Biochemist: The target is a DUF4176 domain-containing protein from Bacillota.

Target sequence: MWNGLLPVGSIVMLEGGNERLMIIGNCIVKEADHSKIFDYAGCLFPTGYKDADHIYMFNREKISRVYCVGYLDDEADGWLDKMEDNLKGLRDGTIKVDL

Starting nanobody: QVQLQESGGGLVQPGGSLRLSCAASGRTSSNDTAGWFRQAPGKGREFVASIIWPIGATDYTDSVKGRFTISRDNAKNTMYLQMNNLKPEDTATYYCARSKDGFDGLSADDYDHWGQGTQVTVSS

Structure prediction before any mutation:
């Protein structure tokens, strides 16, 4: 449903989910498996970040609702453009990550 | 260590329903993804459904959407697969699986722990 990257601070719900998430990161590569590349990392809203055991990784296709779009200025737009490029390169194999 | 046990399989006529259960024992991560996979003879394990345990987010393979429902019960540490309108094509051994990470696990390789399987047979 949502085709572009949402900025950090956006608040969303995932398909089937019953908890709101706040996006806290973009372009996530899971350490144990380089083929697992996610658009977002999120934490529970309103409680916020606690620790690595309460971080959830997901792609834009999983988002069922956007409650709030995070703060967006020229610097944030540039970051999101860079992360879109990185995601494309990681997914098509032109960029590699050593973990 | 986590141990998983499936139950609820059996023989059913086309159009019938079954409810599979997957009970977990031992210590589980708060960040688990749980899933159901199935394997017909001569085939690999095929993704059926998943749930990100803490937040309830679900995914389904296209052939079961609208017919199967994954759910969980935190108090019993048990995951379920409600299978309605069963078809001969659903005949397989069904396996439950758990991962220690909170992400959308669509591949068998994403899962760390597996049950032993329960047979579902839909007679033609």
């Amino acid at each position: 449903m949502w085709n572009g990257l949402l900025p950090v601070g956006s608040i969303v719900m995932l398909e089937g989910g019953n908890e709101r998430l706040m996006i806290i990161g973009n372009c996530i590569v899971k350490e144990a498996d380089h083929s697992k590349i996610f658009d977002y990392a999120g934490c529970l809203f309103p409680t916020g970040y606690k620790d690595a055991d309460h971080i959830y990784m997901f792609n834009r296709e999983k988002i069922s609702r956007v409650y709030c779009v995070g703060y967006l200025d020229d610097e944030a737009d540039g970051w999101l453009d860079k992360m879109e490029d990185n995601l494309k390169g990681l997914r098509d194999g032109t960029i590699k990550v050593d973990l | 260590q986590v141990q998983l046990q499936e139950s609820g399989g059996g023989l059913v006529q086309p159009g019938g329903s079954l409810r599979l259960s997957c009970a977990a024992s031992g210590r589980t991560s708060s960040n688990d993804t749980a899933g159901w996979f199935r394997q017909a003879p001569g085939k690999g394990r095929e993704f059926v459904a998943s749930i990100i345990w803490p937040i309830g987010a679900t995914d389904y393979t296209d052939s079961v959407k609208g017919r199967f429902t994954i759910s969980r019960d935190n108090a019993k540490n048990t995951m379920y697969l409600q299978m309605n309108n069963l078809k001969p094509e659903d005949t397989a051994t069904y396996y439950c699986a758990r991962s220690k990470d909170g992400f959308d696990g669509l591949s068998a390789d994403d899962y760390d722990h597996w049950g032993q399987g329960t047979q579902v047979t839909v007679s033609s």

Structural biologist: The structures and effects we discuss are all computed predictions, with no binding measurements behind them.

Biochemist: Numbering each chain sequentially, rather than by an antibody scheme, what does Ile55 to Trp do in the binder's CDR2?

Structural biologist: It is expected to reduce affinity. The isoleucine rests against target Glu19, Leu21 and Tyr56, and its backbone hydrogen-bonds to that of target Asn18. With tryptophan there is no reliable binding pose, perhaps because the ring is too large for that spot. The starting design remains the current lead.

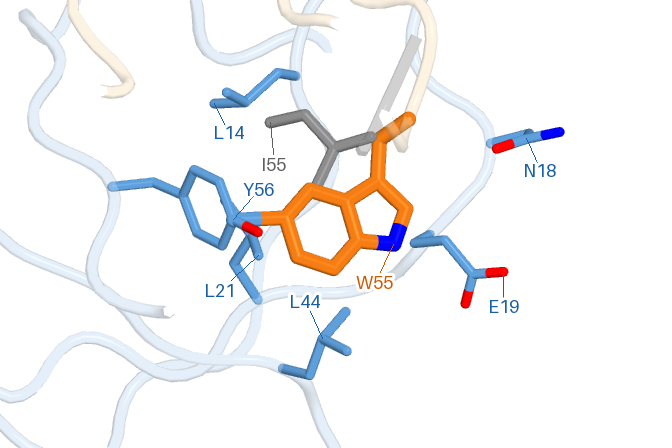
Binder Ile55 to Trp near target Glu19, Leu21 and Tyr56, with the old side chain gray, the new one orange and target residues blue. These views use one predicted model apiece and draw its polar contacts as dashes; some don't hold up in repeat predictions, and the text doesn't count them.

Biochemist: What about Thr58 to Ser in CDR2, with Gly102 to Arg in CDR3?

Structural biologist: Expected affinity is about the same, so neither is kept. Serine preserves threonine's backbone hydrogen bonds to target Glu15 and Lys62. Arginine keeps glycine's backbone bond to target Met57, lies against Asp53 and Tyr56, and hydrogen-bonds to the target backbone at Ala52, Asp53 and Ile55. The contacts don't explain why these additions bring no gain.

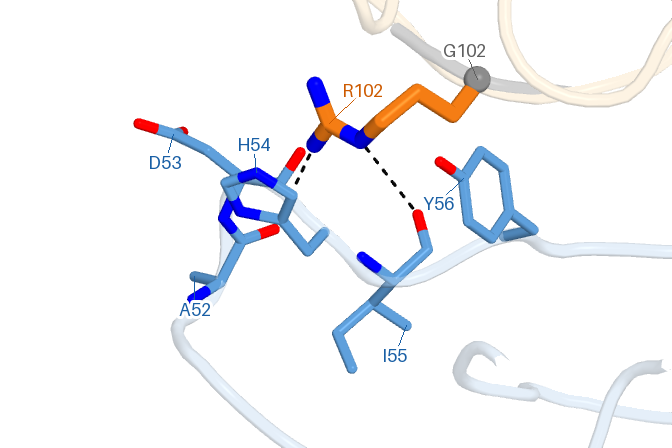
Binder Gly102 to Arg beside the target stretch from Ala52 to Tyr56.

Biochemist: And Asn31 to Arg, in CDR1?

Structural biologist: Affinity is expected to hold roughly steady, and the current lead stays. Asparagine contacts target Asp53 and Tyr56 and hydrogen-bonds to the backbone of target Ile55. Arginine retains Asp53, loses Tyr56 and bonds to the backbone of target Ala52 instead, which looks like an even trade.

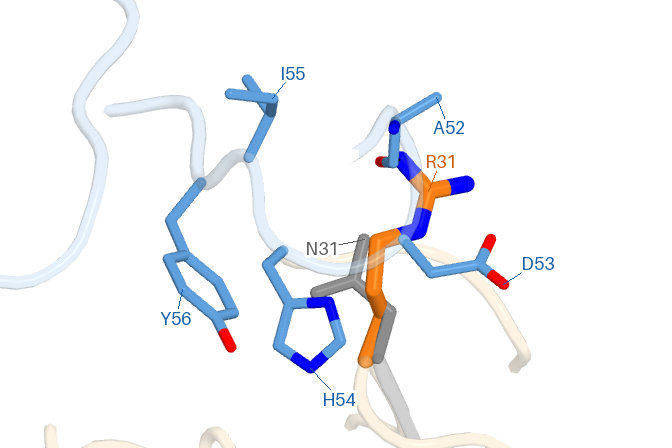
Binder Asn31 to Arg, with target Ala52, Asp53, Ile55 and Tyr56.

Biochemist: How does Gly102 to Phe fare?

Structural biologist: No real change in affinity is expected, so glycine stays. The backbone bond to target Met57 disappears, and the phenylalanine only grazes Lys30 and Met57. Binder Phe103 also loses its Met57 contact, while a new salt bridge from binder Asp104 to target Lys36 may compensate.

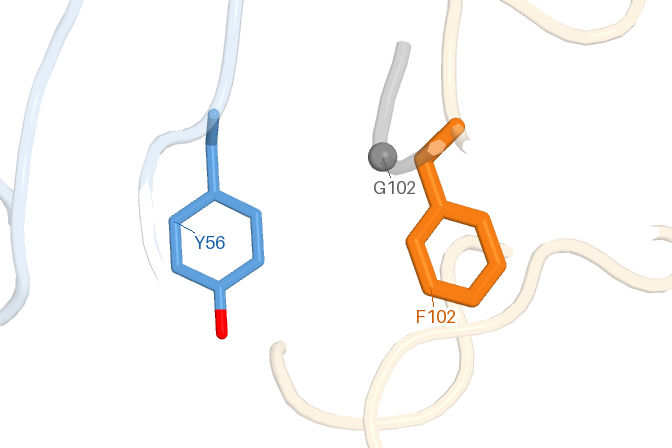
Binder Gly102 to Phe, shown with target Tyr56.

Biochemist: Back in CDR2, what happens with Ala57 to Asn?

Structural biologist: That substitution is expected to reduce affinity. Alanine sits against target Leu14, whereas the asparagine candidate cannot be placed with confidence. A larger, polar group probably suits this hydrophobic contact less well than a methyl does.

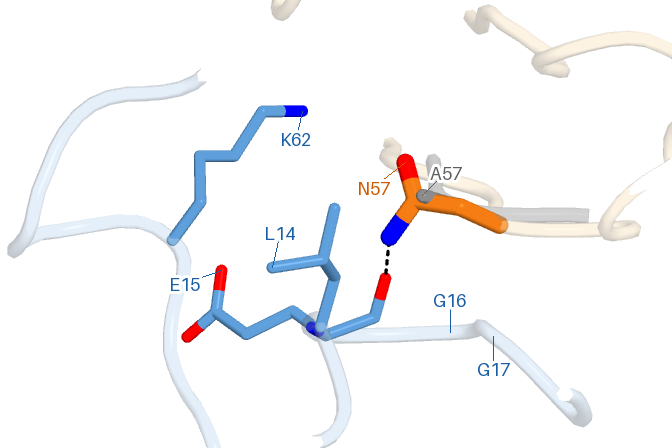
Binder Ala57 to Asn near target Leu14, Glu15 and Lys62.

Biochemist: Suppose we combine Ser30 to Tyr in CDR1 with Asp104 to Trp in CDR3.

Structural biologist: Reduced affinity is expected. In the current lead, Ser30 has no consistent partner, and Asp104 just brushes target Phe38, Met57 and Lys62. The pair of aromatics yields no dependable pose, so I can't say which is responsible.

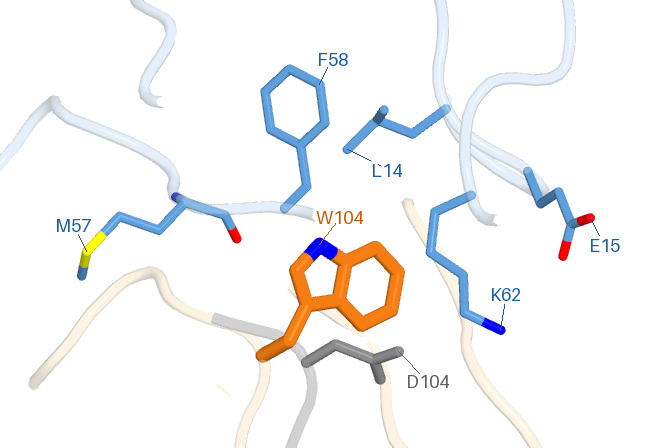
Binder Asp104 to Trp, with target Met57, Phe58 and Lys62.

Biochemist: What of Ala57 to Tyr together with Thr58 to Glu?

Structural biologist: This pair is expected to reduce affinity too. The original residues supply the contact with target Leu14 and the backbone bonds to Glu15 and Lys62, and the candidate's placement is uncertain. Tight space at binder position 57 would fit the asparagine result as well, though the glutamate may contribute.

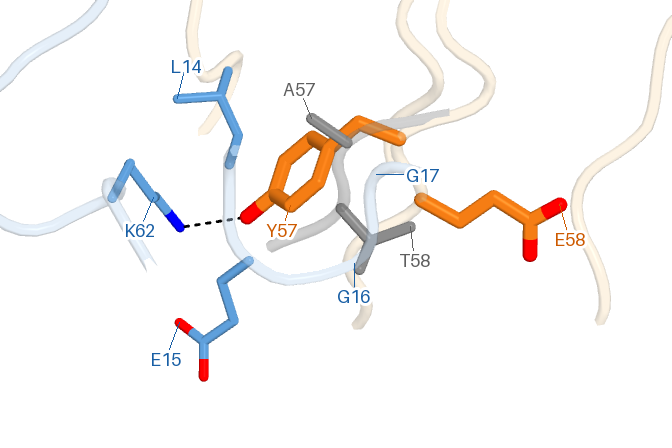
Binder Ala57 to Tyr and Thr58 to Glu near target Leu14, Glu15 and Lys62.

Biochemist: And Ile55 to Arg in the binder?

Structural biologist: Affinity is expected to fall. No convincing pose emerges to replace isoleucine's packing with target Glu19, Leu21 and Tyr56, even though Glu19 offers an opposite charge. Taken with tryptophan, this suggests that the site prefers a compact hydrophobic side chain.

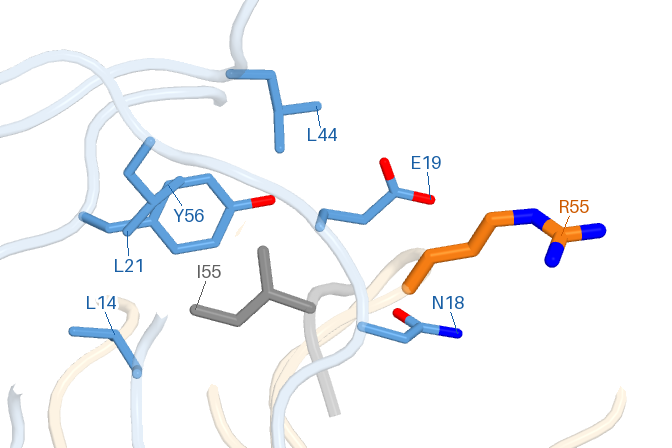
Binder Ile55 to Arg among target Glu19, Leu21 and Tyr56.

Biochemist: What do Phe103 to Tyr and Leu106 to Thr do in CDR3?

Structural biologist: Together they are expected to enhance affinity, and this candidate becomes the current lead. Tyrosine keeps phenylalanine's contacts with target Lys30, Phe38 and Met57 and adds Lys36. A ring with a polar tip plausibly suits a hydrophobic patch edged by lysines. Elsewhere, binder Asp104 gains a salt bridge to target Lys62, while binder Asp101 and Asp110 lose packing against target Lys30 and Lys36, respectively. Position 106 has no stable target contact before or after, but its effect can't be separated from the tyrosine's.

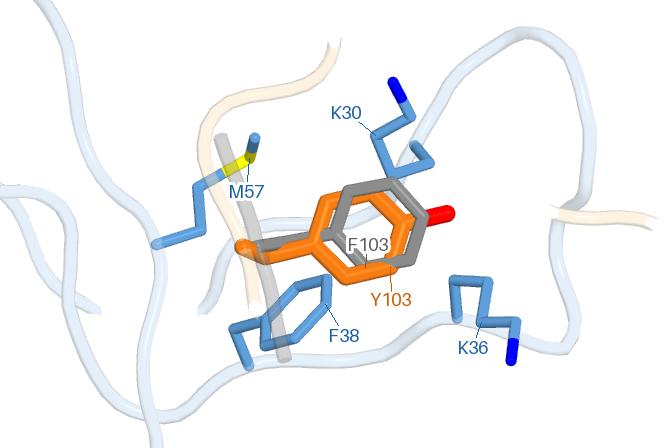
Binder Phe103 to Tyr, with target Lys30, Lys36, Phe38 and Met57.

Biochemist: On that background, what does Gly56 to Phe do in CDR2?

Structural biologist: It is expected to reduce affinity sharply. Glycine skims the target loop from Glu15 to Asn18, and with phenylalanine the complex has no trustworthy arrangement. There may be too little room, or the binder loop may need glycine's backbone flexibility.

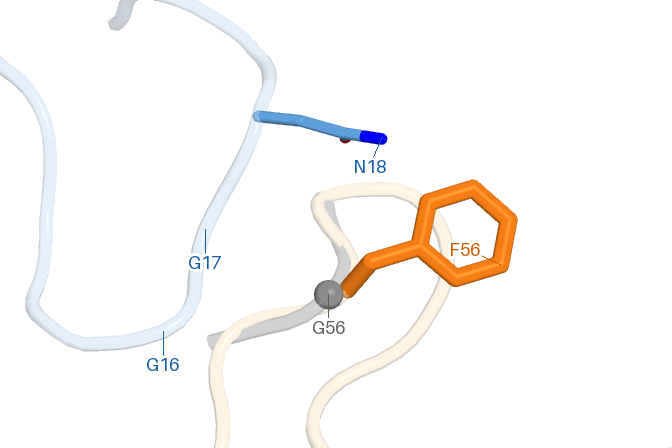
Binder Gly56 to Phe beside target Gly16, Gly17 and Asn18.

Biochemist: How about Gly56 to Gln?

Structural biologist: Expected affinity drops, though less steeply, and glycine stays. Glutamine turns the glancing contact into packing against target Asn18. Binder Tyr103 gains a hydrogen bond to target Lys36 and binder Asn31 adds contacts, but the Asp104 salt bridge to target Lys62 goes. The contacts alone don't account for the drop, though both substitutions point to a preference for glycine.

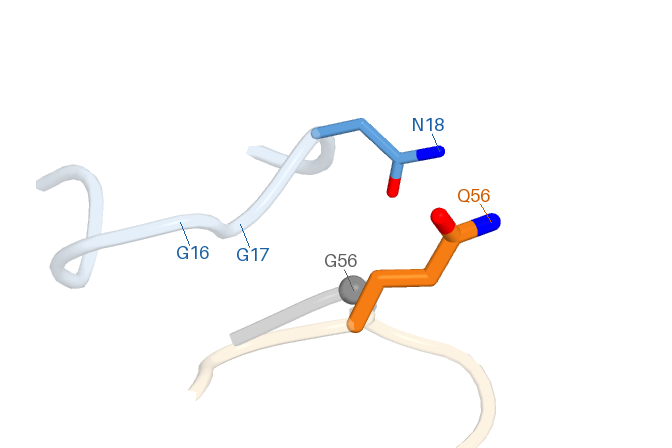
Binder Gly56 to Gln, with target Gly16, Gly17 and Asn18.

Biochemist: What comes of Ile52 to Asp in CDR2, plus Tyr103 to Ser?

Structural biologist: A large reduction in affinity is expected. In the current lead, Ile52 leans on target Tyr56, and Tyr103 spans target Lys30, Lys36, Phe38 and Met57. The candidate has no well-defined pose. Both substitutions remove hydrophobic surface, a likely cause, but their shares are unknown.

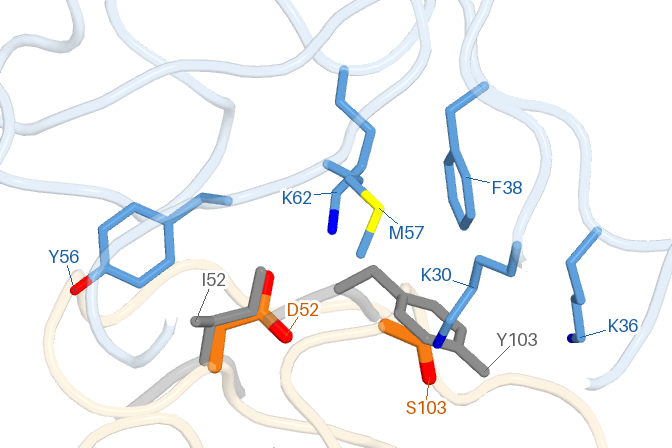
Binder Ile52 to Asp and Tyr103 to Ser, with target Lys30, Lys36, Phe38, Tyr56 and Met57.

Biochemist: And Asp104 to Leu?

Structural biologist: This is expected to enhance affinity greatly, and it joins the current lead. Aspartate forms a salt bridge with target Lys62, while leucine hardly reaches that residue, so the contacts don't explain the gain. One possibility is that stripping water from the aspartate costs more than its salt bridge repays. The earlier tryptophan also removes the charge, but it is much bulkier and comes with a second substitution.

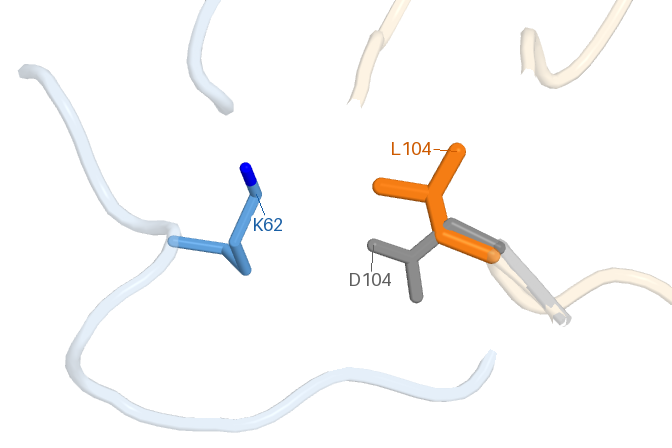
Binder Asp104 to Leu near target Lys62.

Biochemist: What does Gly102 to Leu do?

Structural biologist: Enhanced affinity is expected, making this the current lead. Leucine preserves the backbone bond to target Met57 and adds packing against target His54, Ile55 and Tyr56. Binder Asn31 now contacts target His54, binder Tyr103 hydrogen-bonds to target Lys30, and binder Leu104 settles against target Lys62. Leucine may fill the space without arginine's charge or phenylalanine's loss of the backbone bond, although those candidates have a different CDR3 background.

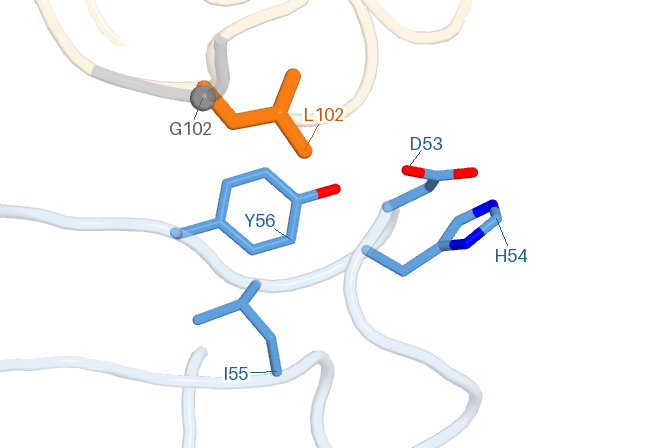
Binder Gly102 to Leu alongside target His54, Ile55 and Tyr56.

Biochemist: What about Asp59 to Arg in CDR2, with Asp110 to Glu in CDR3?

Structural biologist: They are expected to reduce affinity substantially. In the current lead, Asp59 packs against target Lys62 and forms a salt bridge with it, while Asp110 pairs with target Lys36. The candidate's binding mode is unresolved. Arginine could repel Lys62, though the longer glutamate might also disturb its own pairing.

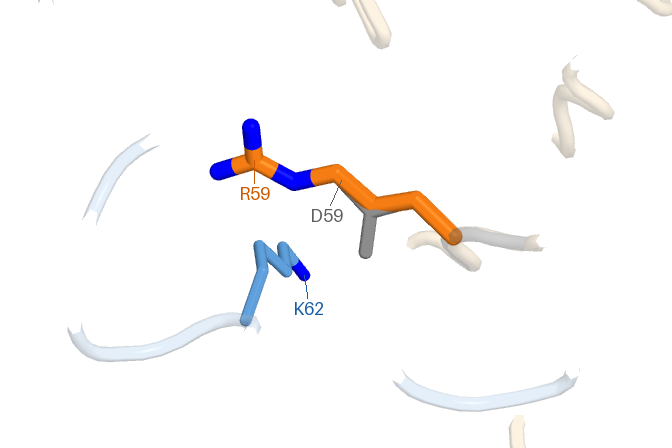
Binder Asp59 to Arg near target Lys62, with the candidate overlaid on the earlier design's pose.

Biochemist: And Ile52 to Thr with Leu102 to Tyr?

Structural biologist: Affinity is expected to fall steeply, so neither is kept. Both original side chains touch target Tyr56, and leucine also meets target His54 and Ile55. No credible pose shows where the replacements sit. Threonine may offer too little hydrophobic surface, or tyrosine may fit poorly, but the pair doesn't distinguish these.

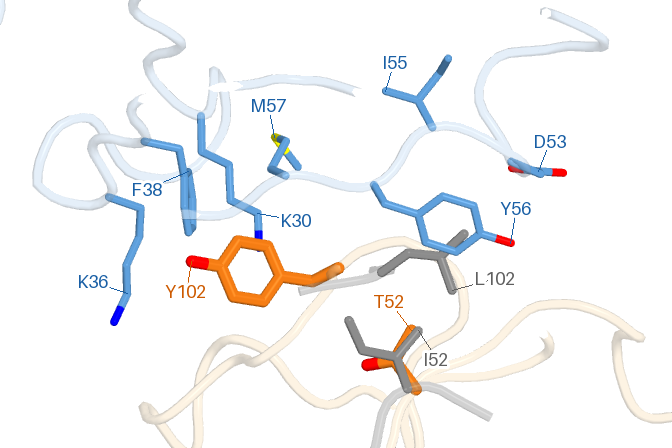
Binder Ile52 to Thr and Leu102 to Tyr, with target Asp53, Ile55, Tyr56 and Met57.

Biochemist: Which design comes out best overall?

Structural biologist: The one carrying Gly102 to Leu, Phe103 to Tyr, Asp104 to Leu and Leu106 to Thr. Its expected affinity is far above that of the starting design, and its interface is confidently predicted.

Final sequence: QVQLQESGGGLVQPGGSLRLSCAASGRTSSNDTAGWFRQAPGKGREFVASIIWPIGATDYTDSVKGRFTISRDNAKNTMYLQMNNLKPEDTATYYCARSKDLYLGTSADDYDHWGQGTQVTVSS

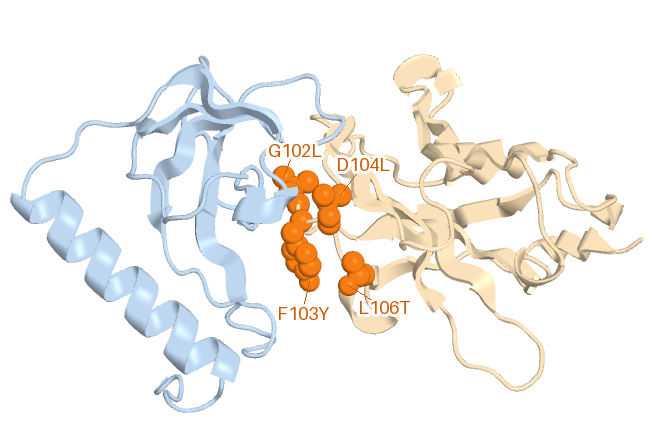
The whole final complex, with the target pale blue, the binder pale orange and side chains that differ from the start as orange spheres.

Biochemist: So what does this target want from a binder?

Structural biologist: The predictions favor a close-fitting CDR2, with binder Ile52 and Ile55 against target Tyr56, glycine at 56, and the small Ala57 against target Leu14. Backbone hydrogen bonds from binder positions 55 and 58 hold this loop to target Asn18 and Glu15.

In CDR3, they favor leucine at 102, covering target His54 to Tyr56 while keeping the backbone bond to Met57. They also favor an aromatic at 103 against target Phe38 and Met57, with tyrosine supported only alongside Thr106, and leucine over aspartate at 104. Around this core, binder Asp59, Asp101 and Asp110 pair with target Lys62, Lys30 and Lys36, respectively.

They argue against larger side chains at binder positions 55 to 57. From paired substitutions, and so less certainly, they also discourage small polar residues at 52 and 103 and a positive charge at 59. Extra hydrogen bonds or salt bridges do not by themselves raise predicted affinity.